Mutating a nanobody against a Salinibacter protein

The target is a putative restriction endonuclease domain-containing protein from Salinibacter, or possibly one domain of it: MGRGRLGLSICEAAAMEERGAMNRARDRRPFEQRGILYLHRLFSSPLPYPRLVPDAMPTTKTHAEEHQEQWQEIVADPILRDLPYKVETNHRGQIVLSPHTTHHARQQKRIQETLDALLDAGEAFSEWPIATAGGTKQADVIWASETRFENMEETGEPPTLAPEVCVEVMSASNDWDEMEEKIALYRDAGADEVWVVDETGRVHFFADEELEQSDRAPDFPDTL

The starting binder is a nanobody of 124 residues: EVQLVESGGGVVQPGGSLRLSCAASGFTISDYLMYWYRQAAGIERELIAAISPSGITYYVDSVKGRFTISRDNSENTMYLQMNSLRAEDTGLYYCARLNPGPEIILGSDDYPSWGQGTLVTVSS

Co-folded model of the target and the binder:
């Protein structure tokens, strides 16, 4: 017989832009409507209670685990799934939409195929979700060893542990400030290396600092 | 140029019906998430219904079962069929489109395009 707390306190940890979360307690409506309700609560209808943010009650969950939990509701939203956008969240838990492009798709396929050709005992995937301290991000390409996949699975869905290699492909909608933030988030989540493919096709490899070549895949070209 | 033009508002008795229209130009309505909002006097606009590109619909509880969002792609027009109208349904009704962009943070004031609105008055 499980004894869970009622979920009323979700709203009490929020900053001003998260005041709509106070209305989410005990919401049992069908999943296909939750994404719209979540957005609606953020903007249109604060509670009559004037203070959204409670006194800081400590939680046992990390920020990454909070984003992991939120992601379950987001991926279940049929309207969000119907949109022609890649979905992520930011550090405030706001939904961030980015358009898919054919350039991105082609670059991701090339990177995935090259990683699978160069590395053994693991596998590359595209658009892999990672719950980071700064939101749930979908890395454009990842590579993980068989052991890392097992460890990632143990951290939940999506994992809070990053793959050994995370790759981001820059587009017109990105800048280097955004890439530096993702590098830090993936590294903090446990990635050994984070790569950024810039708009010219040059590959930048990062560990604690920028590397001239990948330690994991030294034969990976520095230009696509 | 993106334009949204609402029509079909008017004065109706409680329990009556109205059908609102949102004629779109400059884009194809079936490619976008489309909304109906309403604004009562002295209150901010509130979302009341939405329709996704594939036709998945959403309604707030206060209108569910009474209002139906739909569209006619051949006329590039979205509709709101409003039945069993109540005094609390009085307000300006707007259609809106989620704007495309390189990156969209949902809930930003920048994401919708708005029409000019059509007035619905439910009076006893």
């Amino acid at each position: 017989m499980g004894r869970g707390r009622l979920g009323l306190s979700i709203c009490e940890a929020a900053a001003m832009e998260e005041r709509g979360a106070m209305n989410r307690a005990r919401d049992r409506r069908p999943f296909e409507q939750r994404g719209i309700l979540y957005l609606h609560r953020l903007f249109s209808s604060p509670l009559p209670y004037p203070r959204l943010v409670p006194d800081a009650m400590p939680t046992t969950k990390t920020h990454a685990e909070e984003h992991q939990e939120q992601w379950q509701e987001i991926v279940a939203d049929p309207i969000l799934r119907d949109l022609p956008y890649k979905v992520e969240t930011n550090h405030r838990g706001q939904i961030v939409l980015s358009p898919h492009t054919t350039h991105h798709a082609r670059q991701q396929k090339r990177i995935q195929e090259t990683l699978d050709a160069l590395l053994d005992a693991g596998e590359a995937f595209s658009e892999w979700p990672i719950a980071t301290a700064g939101g749930t991000k979908q890395a454009d390409v990842i590579w993980a060893s068989e052991t890392r996949f097992e460890n990632m699975e143990e951290t939940g869905e999506p994992p809070t542990l990053a793959p050994e290699v995370c790759v981001e492909v820059m587009s017109a909608s990105n800048d280097w400030d955004e890439m530096e933030e993702k590098i830090a988030l993936y590294r903090d989540a446990g990635a050994d290396e984070v790569w950024v493919v810039d708009e010219t096709g040059r590959v930048h490899f990062f560990a604690d600092e920028e590397l001239e070549q990948s330690d994991r895949a030294p034969d990976f070209p520095d230009t696509l | 140029e993106v334009q949204l033009v609402e029509s079909g508002g008017g004065v109706v008795q409680p329990g009556g019906s109205l059908r609102l229209s949102c004629a779109a130009s400059g884009f194809t309505i079936s490619d976008y998430l489309m909304y109906w909002y309403r604004q009562a006097a002295g209150i901010e606009r509130e979302l009341i219904a939405a329709i996704s590109p594939s036709g998945i619909t959403y309604y707030v509880d206060s209108v569910k079962g009474r209002f139906t969002i739909s569209r006619d792609n051949s006329e590039n027009t979205m509709y709101l069929q409003m039945n069993s109208l109540r005094a609390e349904d009085t307000g300006l009704y707007y259609c809106a489109r989620l704007n495309p962009g390189p990156e969209i943070i949902l809930g930003s004031d920048d994401y919708p395009s708005w029409g000019q609105g059509t007035l619905v008055t439910v009076s006893s």

The site includes a strand running from target Q94 to S98 and a patch of helix and loop around target I79, D82 and L83. The binder's CDR3 loop lies along the strand, while its CDR1 and CDR2 loops meet the patch. Numbering is sequential along each chain and follows no antibody scheme.

All structures and effects of mutation described here come from computation, and none is measured. Each mutant is built on and compared with the baseline, meaning the best design so far.

L to S at position 106 gives a far worse predicted binder. This CDR3 leucine rests against target L39, I95 and L97, and its backbone hydrogen bonds to that of I95. With serine, the model finds no reliable binding arrangement. Serine has the same backbone groups, so the likely problem is the loss of a large nonpolar side chain from a hydrophobic surface.

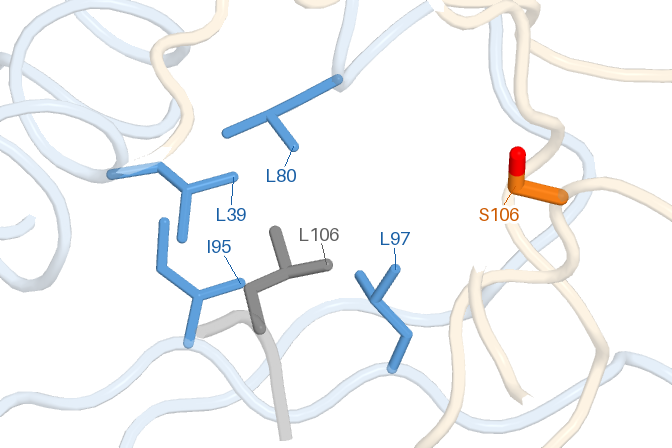
L to S at position 106 is laid onto the baseline pose near target L39, I95 and L97, with the old side chain gray, the new one orange and target residues blue. Each close-up shows one of several predicted models, with close polar atoms joined by dashes; the description keeps to bonds found in a majority of the models.

With S to N at position 52 introduced, predicted affinity falls sharply. In CDR2, S52 sits against target I79 and D82 and hydrogen bonds to D82. Asparagine can also donate hydrogen bonds, yet the mutant cannot be placed with confidence, which suggests that the space suits only a short side chain.

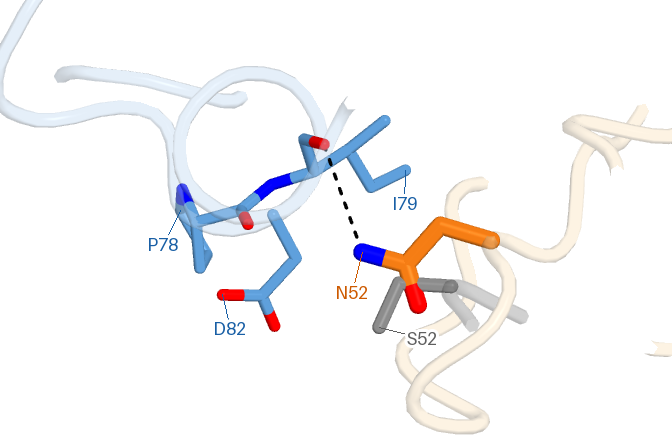
S to N at position 52 is shown with target P78, I79 and D82.

What E to R at position 103 does to modelled binding is improve it. The original CDR3 glutamate touches target V96 but puts a negative charge near target E178. Arginine keeps the V96 contact and forms a salt bridge with E178, while binder L106 gains a contact with target F43. Turning repulsion into attraction plausibly explains the gain, and this mutant becomes the baseline.

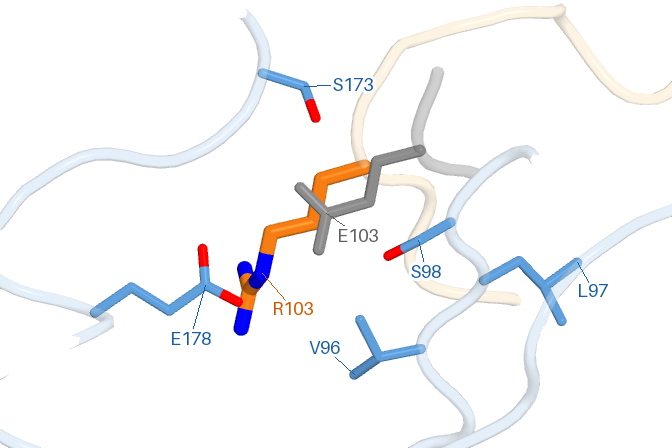
E to R at position 103 is shown with target V96, S173 and E178.

For S to T at position 54, the model expects binding to fall steeply. This CDR2 serine hydrogen bonds to target D82 through both backbone and side chain, whereas the mutant has no dependable pose. Threonine retains the hydroxyl, so its extra methyl group may crowd the loop or turn the hydroxyl away.

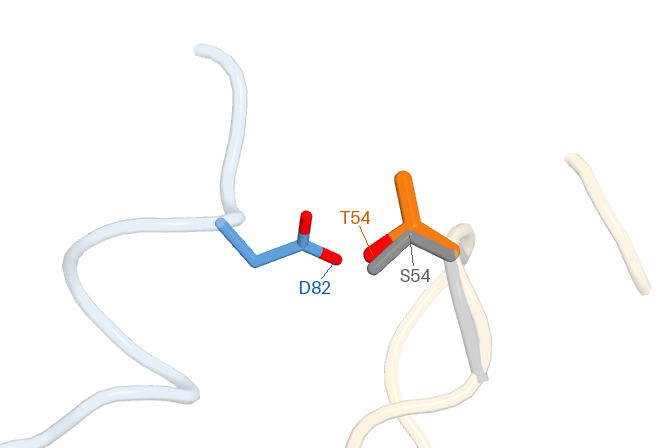
S to T at position 54 is laid onto the baseline pose beside target D82.

Combining Y to V at position 35, Y to K at position 59 and L to V at position 106 probably impairs binding severely. In the baseline, Y35 of CDR1 leans on target F43, Y59 of CDR2 has no consistent contact, and L106 meets target F43, I95 and L97. No convincing complex emerges for the mutant. The shorter valines may fail to reach that nonpolar surface, but the effects cannot be separated.

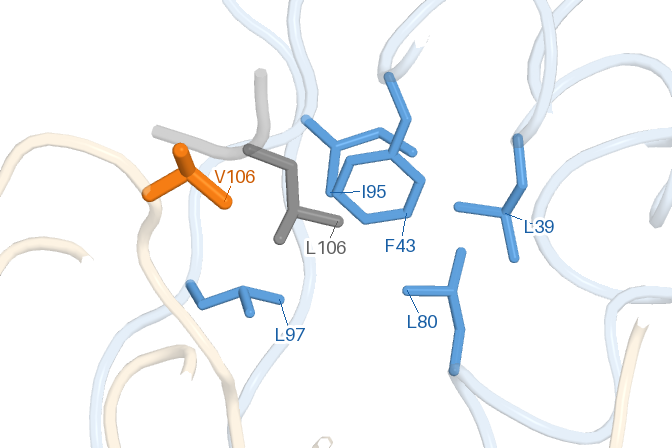
L to V at position 106 is laid onto the baseline pose near target F43, I95 and L97.

M to T at position 34, S to D at position 108 and Y to D at position 111 together give a better predicted binder. Position 34 in CDR1 and position 108 in CDR3 make no lasting contact before or after. In CDR3, Y111 only grazes target F43, and its replacement has no stable partner. The binder shifts on the target, but the contacts do not explain the gain or single out a mutation. All three enter the baseline.

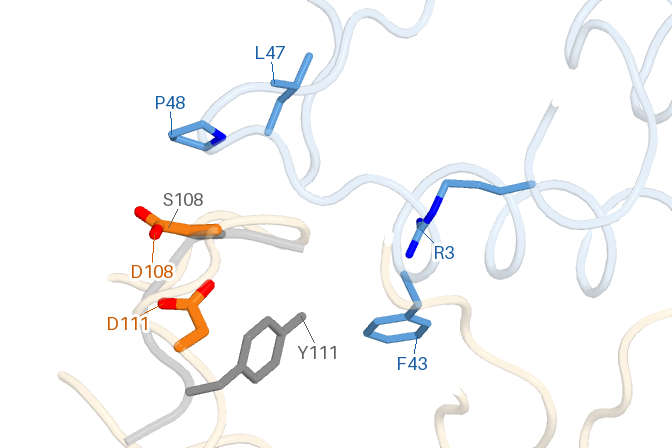
S to D at position 108 and Y to D at position 111 are shown with target R3, F43, L47 and P48.

With P to I at position 112 introduced, predicted affinity rises. Neither residue at this CDR3 position holds a contact with the target. The pose moves, and packing against target L97 passes from binder L106 to binder I104. Proline restricts the backbone, so replacing it may let the loop settle differently. This mutation is carried forward too.

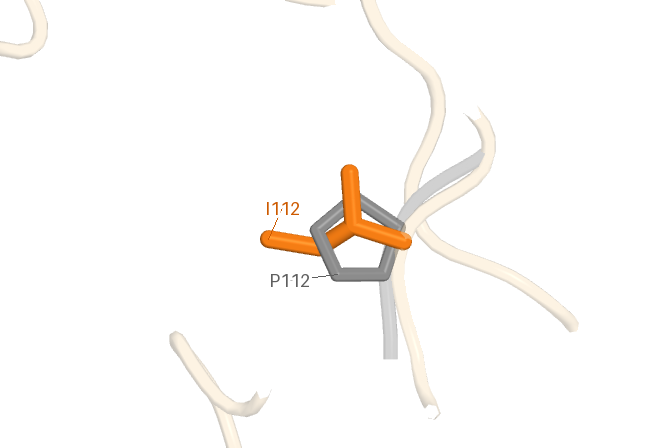
P to I at position 112 is shown with the old binder laid onto the new pose and no target residue close enough to draw.

The expected effect of Y to L at position 35 is to reduce binding. In the current baseline this CDR1 tyrosine no longer has a regular contact with the target, and leucine gains none, although the pose changes. Contacts leave the loss unexplained; the ring may help support the binder's own loops.

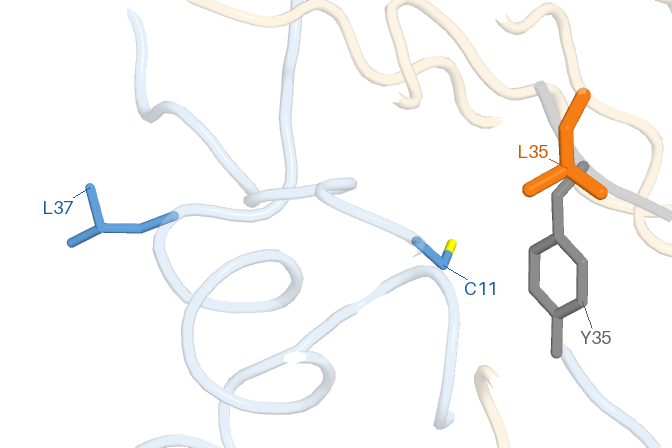
Y to L at position 35 is shown with target C11 and L37.

For L to Y at position 33, S to R at position 52 and D to Y at position 109 together, the model expects binding to drop greatly. L33 of CDR1 nestles against target I79 and L83, S52 bonds to target D82, and D109 of CDR3 has no settled contact. The mutant's placement is uncertain. Crowding around target I79 is a reasonable guess, though this mutant alone cannot assign the blame.

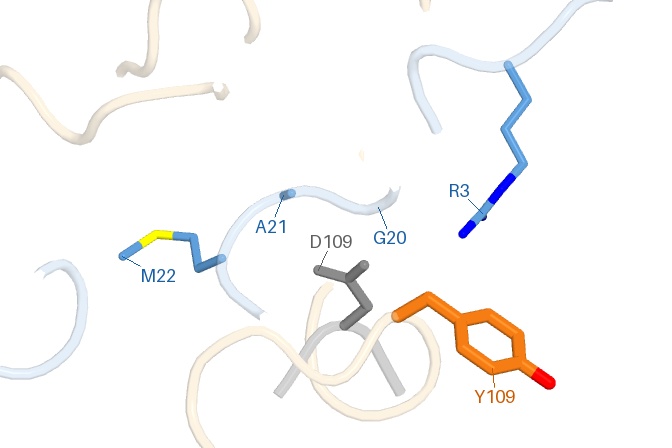
D to Y at position 109 is laid onto the baseline pose near target R3, G20, A21 and M22.

L to Y at position 33 on its own probably weakens binding a great deal. Leucine's fit against target I79 and L83 gives way to an unreliable pose, perhaps because tyrosine is too long and too polar at its tip. This mutation is sufficient for a loss like the previous one, which does not show that its companions there are harmless.

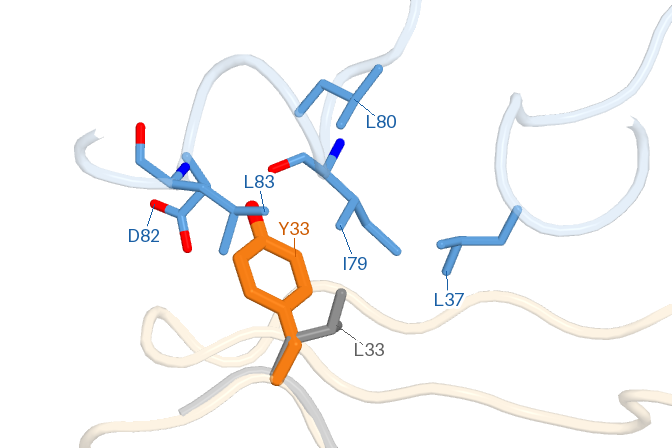
L to Y at position 33 is laid onto the baseline pose near target L37, I79 and L83.

S to F at position 52, R to P at position 103 and L to T at position 106 make a far worse predicted binder. The baseline residues engage target I79 and D82, V96, and I95 respectively; by this stage R103 no longer shows its salt bridge. The mutant yields no trustworthy complex. Phenylalanine swaps a hydroxyl for bulk, proline constrains the backbone beside the target strand, and threonine offers less nonpolar surface, so any could contribute.

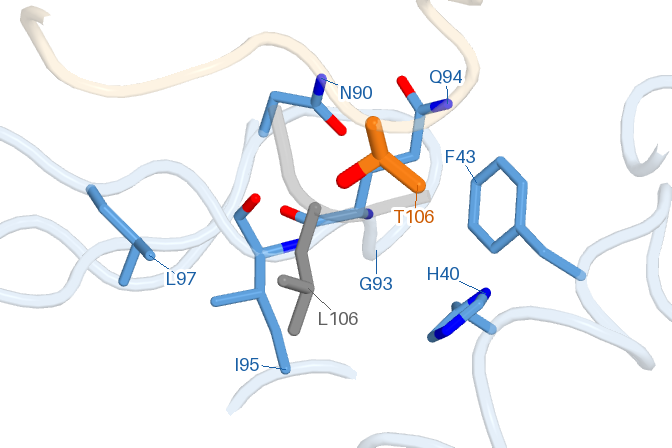
L to T at position 106 is laid onto the baseline pose near target F43, Q94, I95 and L97.

With I to W at position 104 introduced, computed affinity falls a long way. This CDR3 isoleucine lies against target Y85 and L97 and pairs its backbone with that of L97. The model cannot seat the tryptophan mutant reliably. Both side chains are hydrophobic, so size and shape are the likelier obstacles, with the large ring perhaps holding the backbones apart.

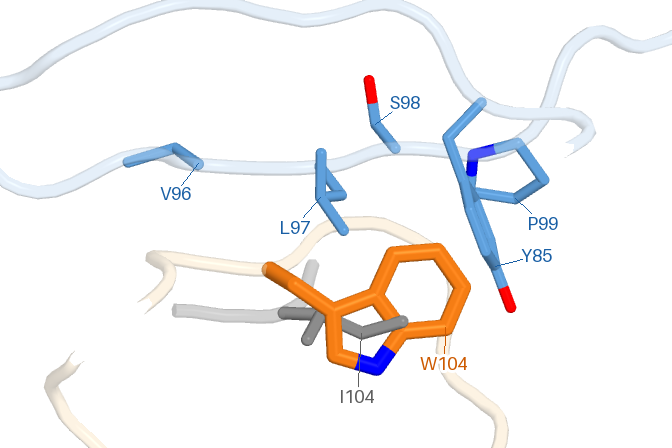
I to W at position 104 is laid onto the baseline pose near target Y85, L97 and P99.

What P to A at position 53, I to V at position 56 and I to Y at position 104 jointly do to predicted binding is reduce it drastically. In CDR2, P53 touches target L83 and I56 covers target P78, I79 and D82, while I104 in CDR3 meets target Y85 and L97. The mutant has no well-defined binding mode. Trouble with a ring at 104 would agree with the tryptophan result, but the trimmed CDR2 side chains may matter as well.

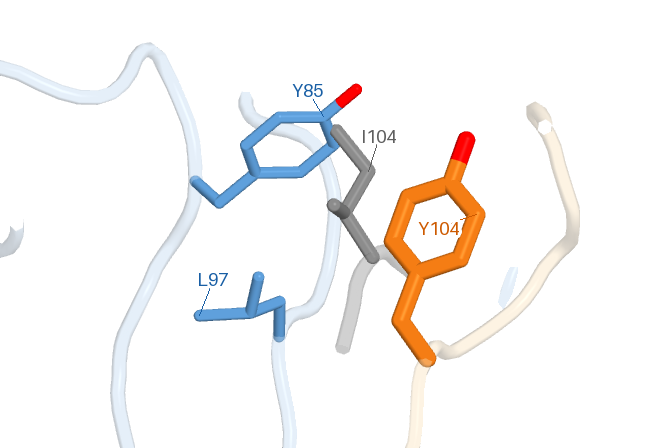
I to Y at position 104 is shown with target Y85 and L97.

For Y to R at position 58, R to Y at position 103 and L to G at position 106, the model expects much weaker binding. Y58 of CDR2 only brushes target Y38 and I79, while R103 and L106 lie on target V96 and I95. The mutant's pose is too doubtful to read new contacts from. Removing the side chain at 106 is a plausible cause, given the serine result there, but it is not isolated.

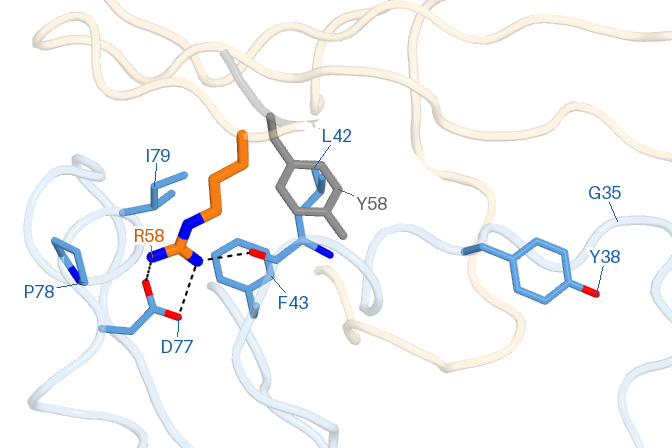
Y to R at position 58 is shown with target Y38, P78 and I79.

The best design overall has this sequence: EVQLVESGGGVVQPGGSLRLSCAASGFTISDYLTYWYRQAAGIERELIAAISPSGITYYVDSVKGRFTISRDNSENTMYLQMNSLRAEDTGLYYCARLNPGPRIILGDDDDISWGQGTLVTVSS

It carries M to T at position 34, E to R at position 103, S to D at position 108, Y to D at position 111 and P to I at position 112. It is predicted to bind far better than the starting nanobody, and its interface is modelled with confidence.

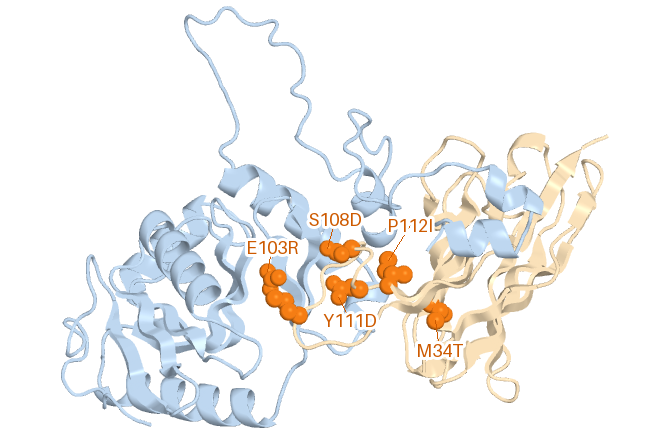
The final complex shows the target in pale blue and the binder in pale orange, with side chains that differ from the start as orange spheres.

Against this target, the predictions favor a CDR3 that pairs its backbone with target I95 and L97, with isoleucine at binder position 104 and leucine at 106, and with binder I105 resting on target Q94. At binder position 103 they prefer arginine to glutamate, although the final model keeps only its contact with target V96. On the helical patch they favor small hydrogen-bonding serines at binder positions 52 and 54 facing target D82, and leucine at 33 against target I79 and L83, with binder P53 and I56 adding nonpolar packing.

The predictions argue against enlarging either serine, putting bulky aromatic rings at 33 or 104, shortening the side chain at 106, or exchanging the tyrosine at 35 for leucine. Apart from the charge reversal at 103, the favored mutations lie at positions with little or no target contact and leave the closely fitted side chains as they are.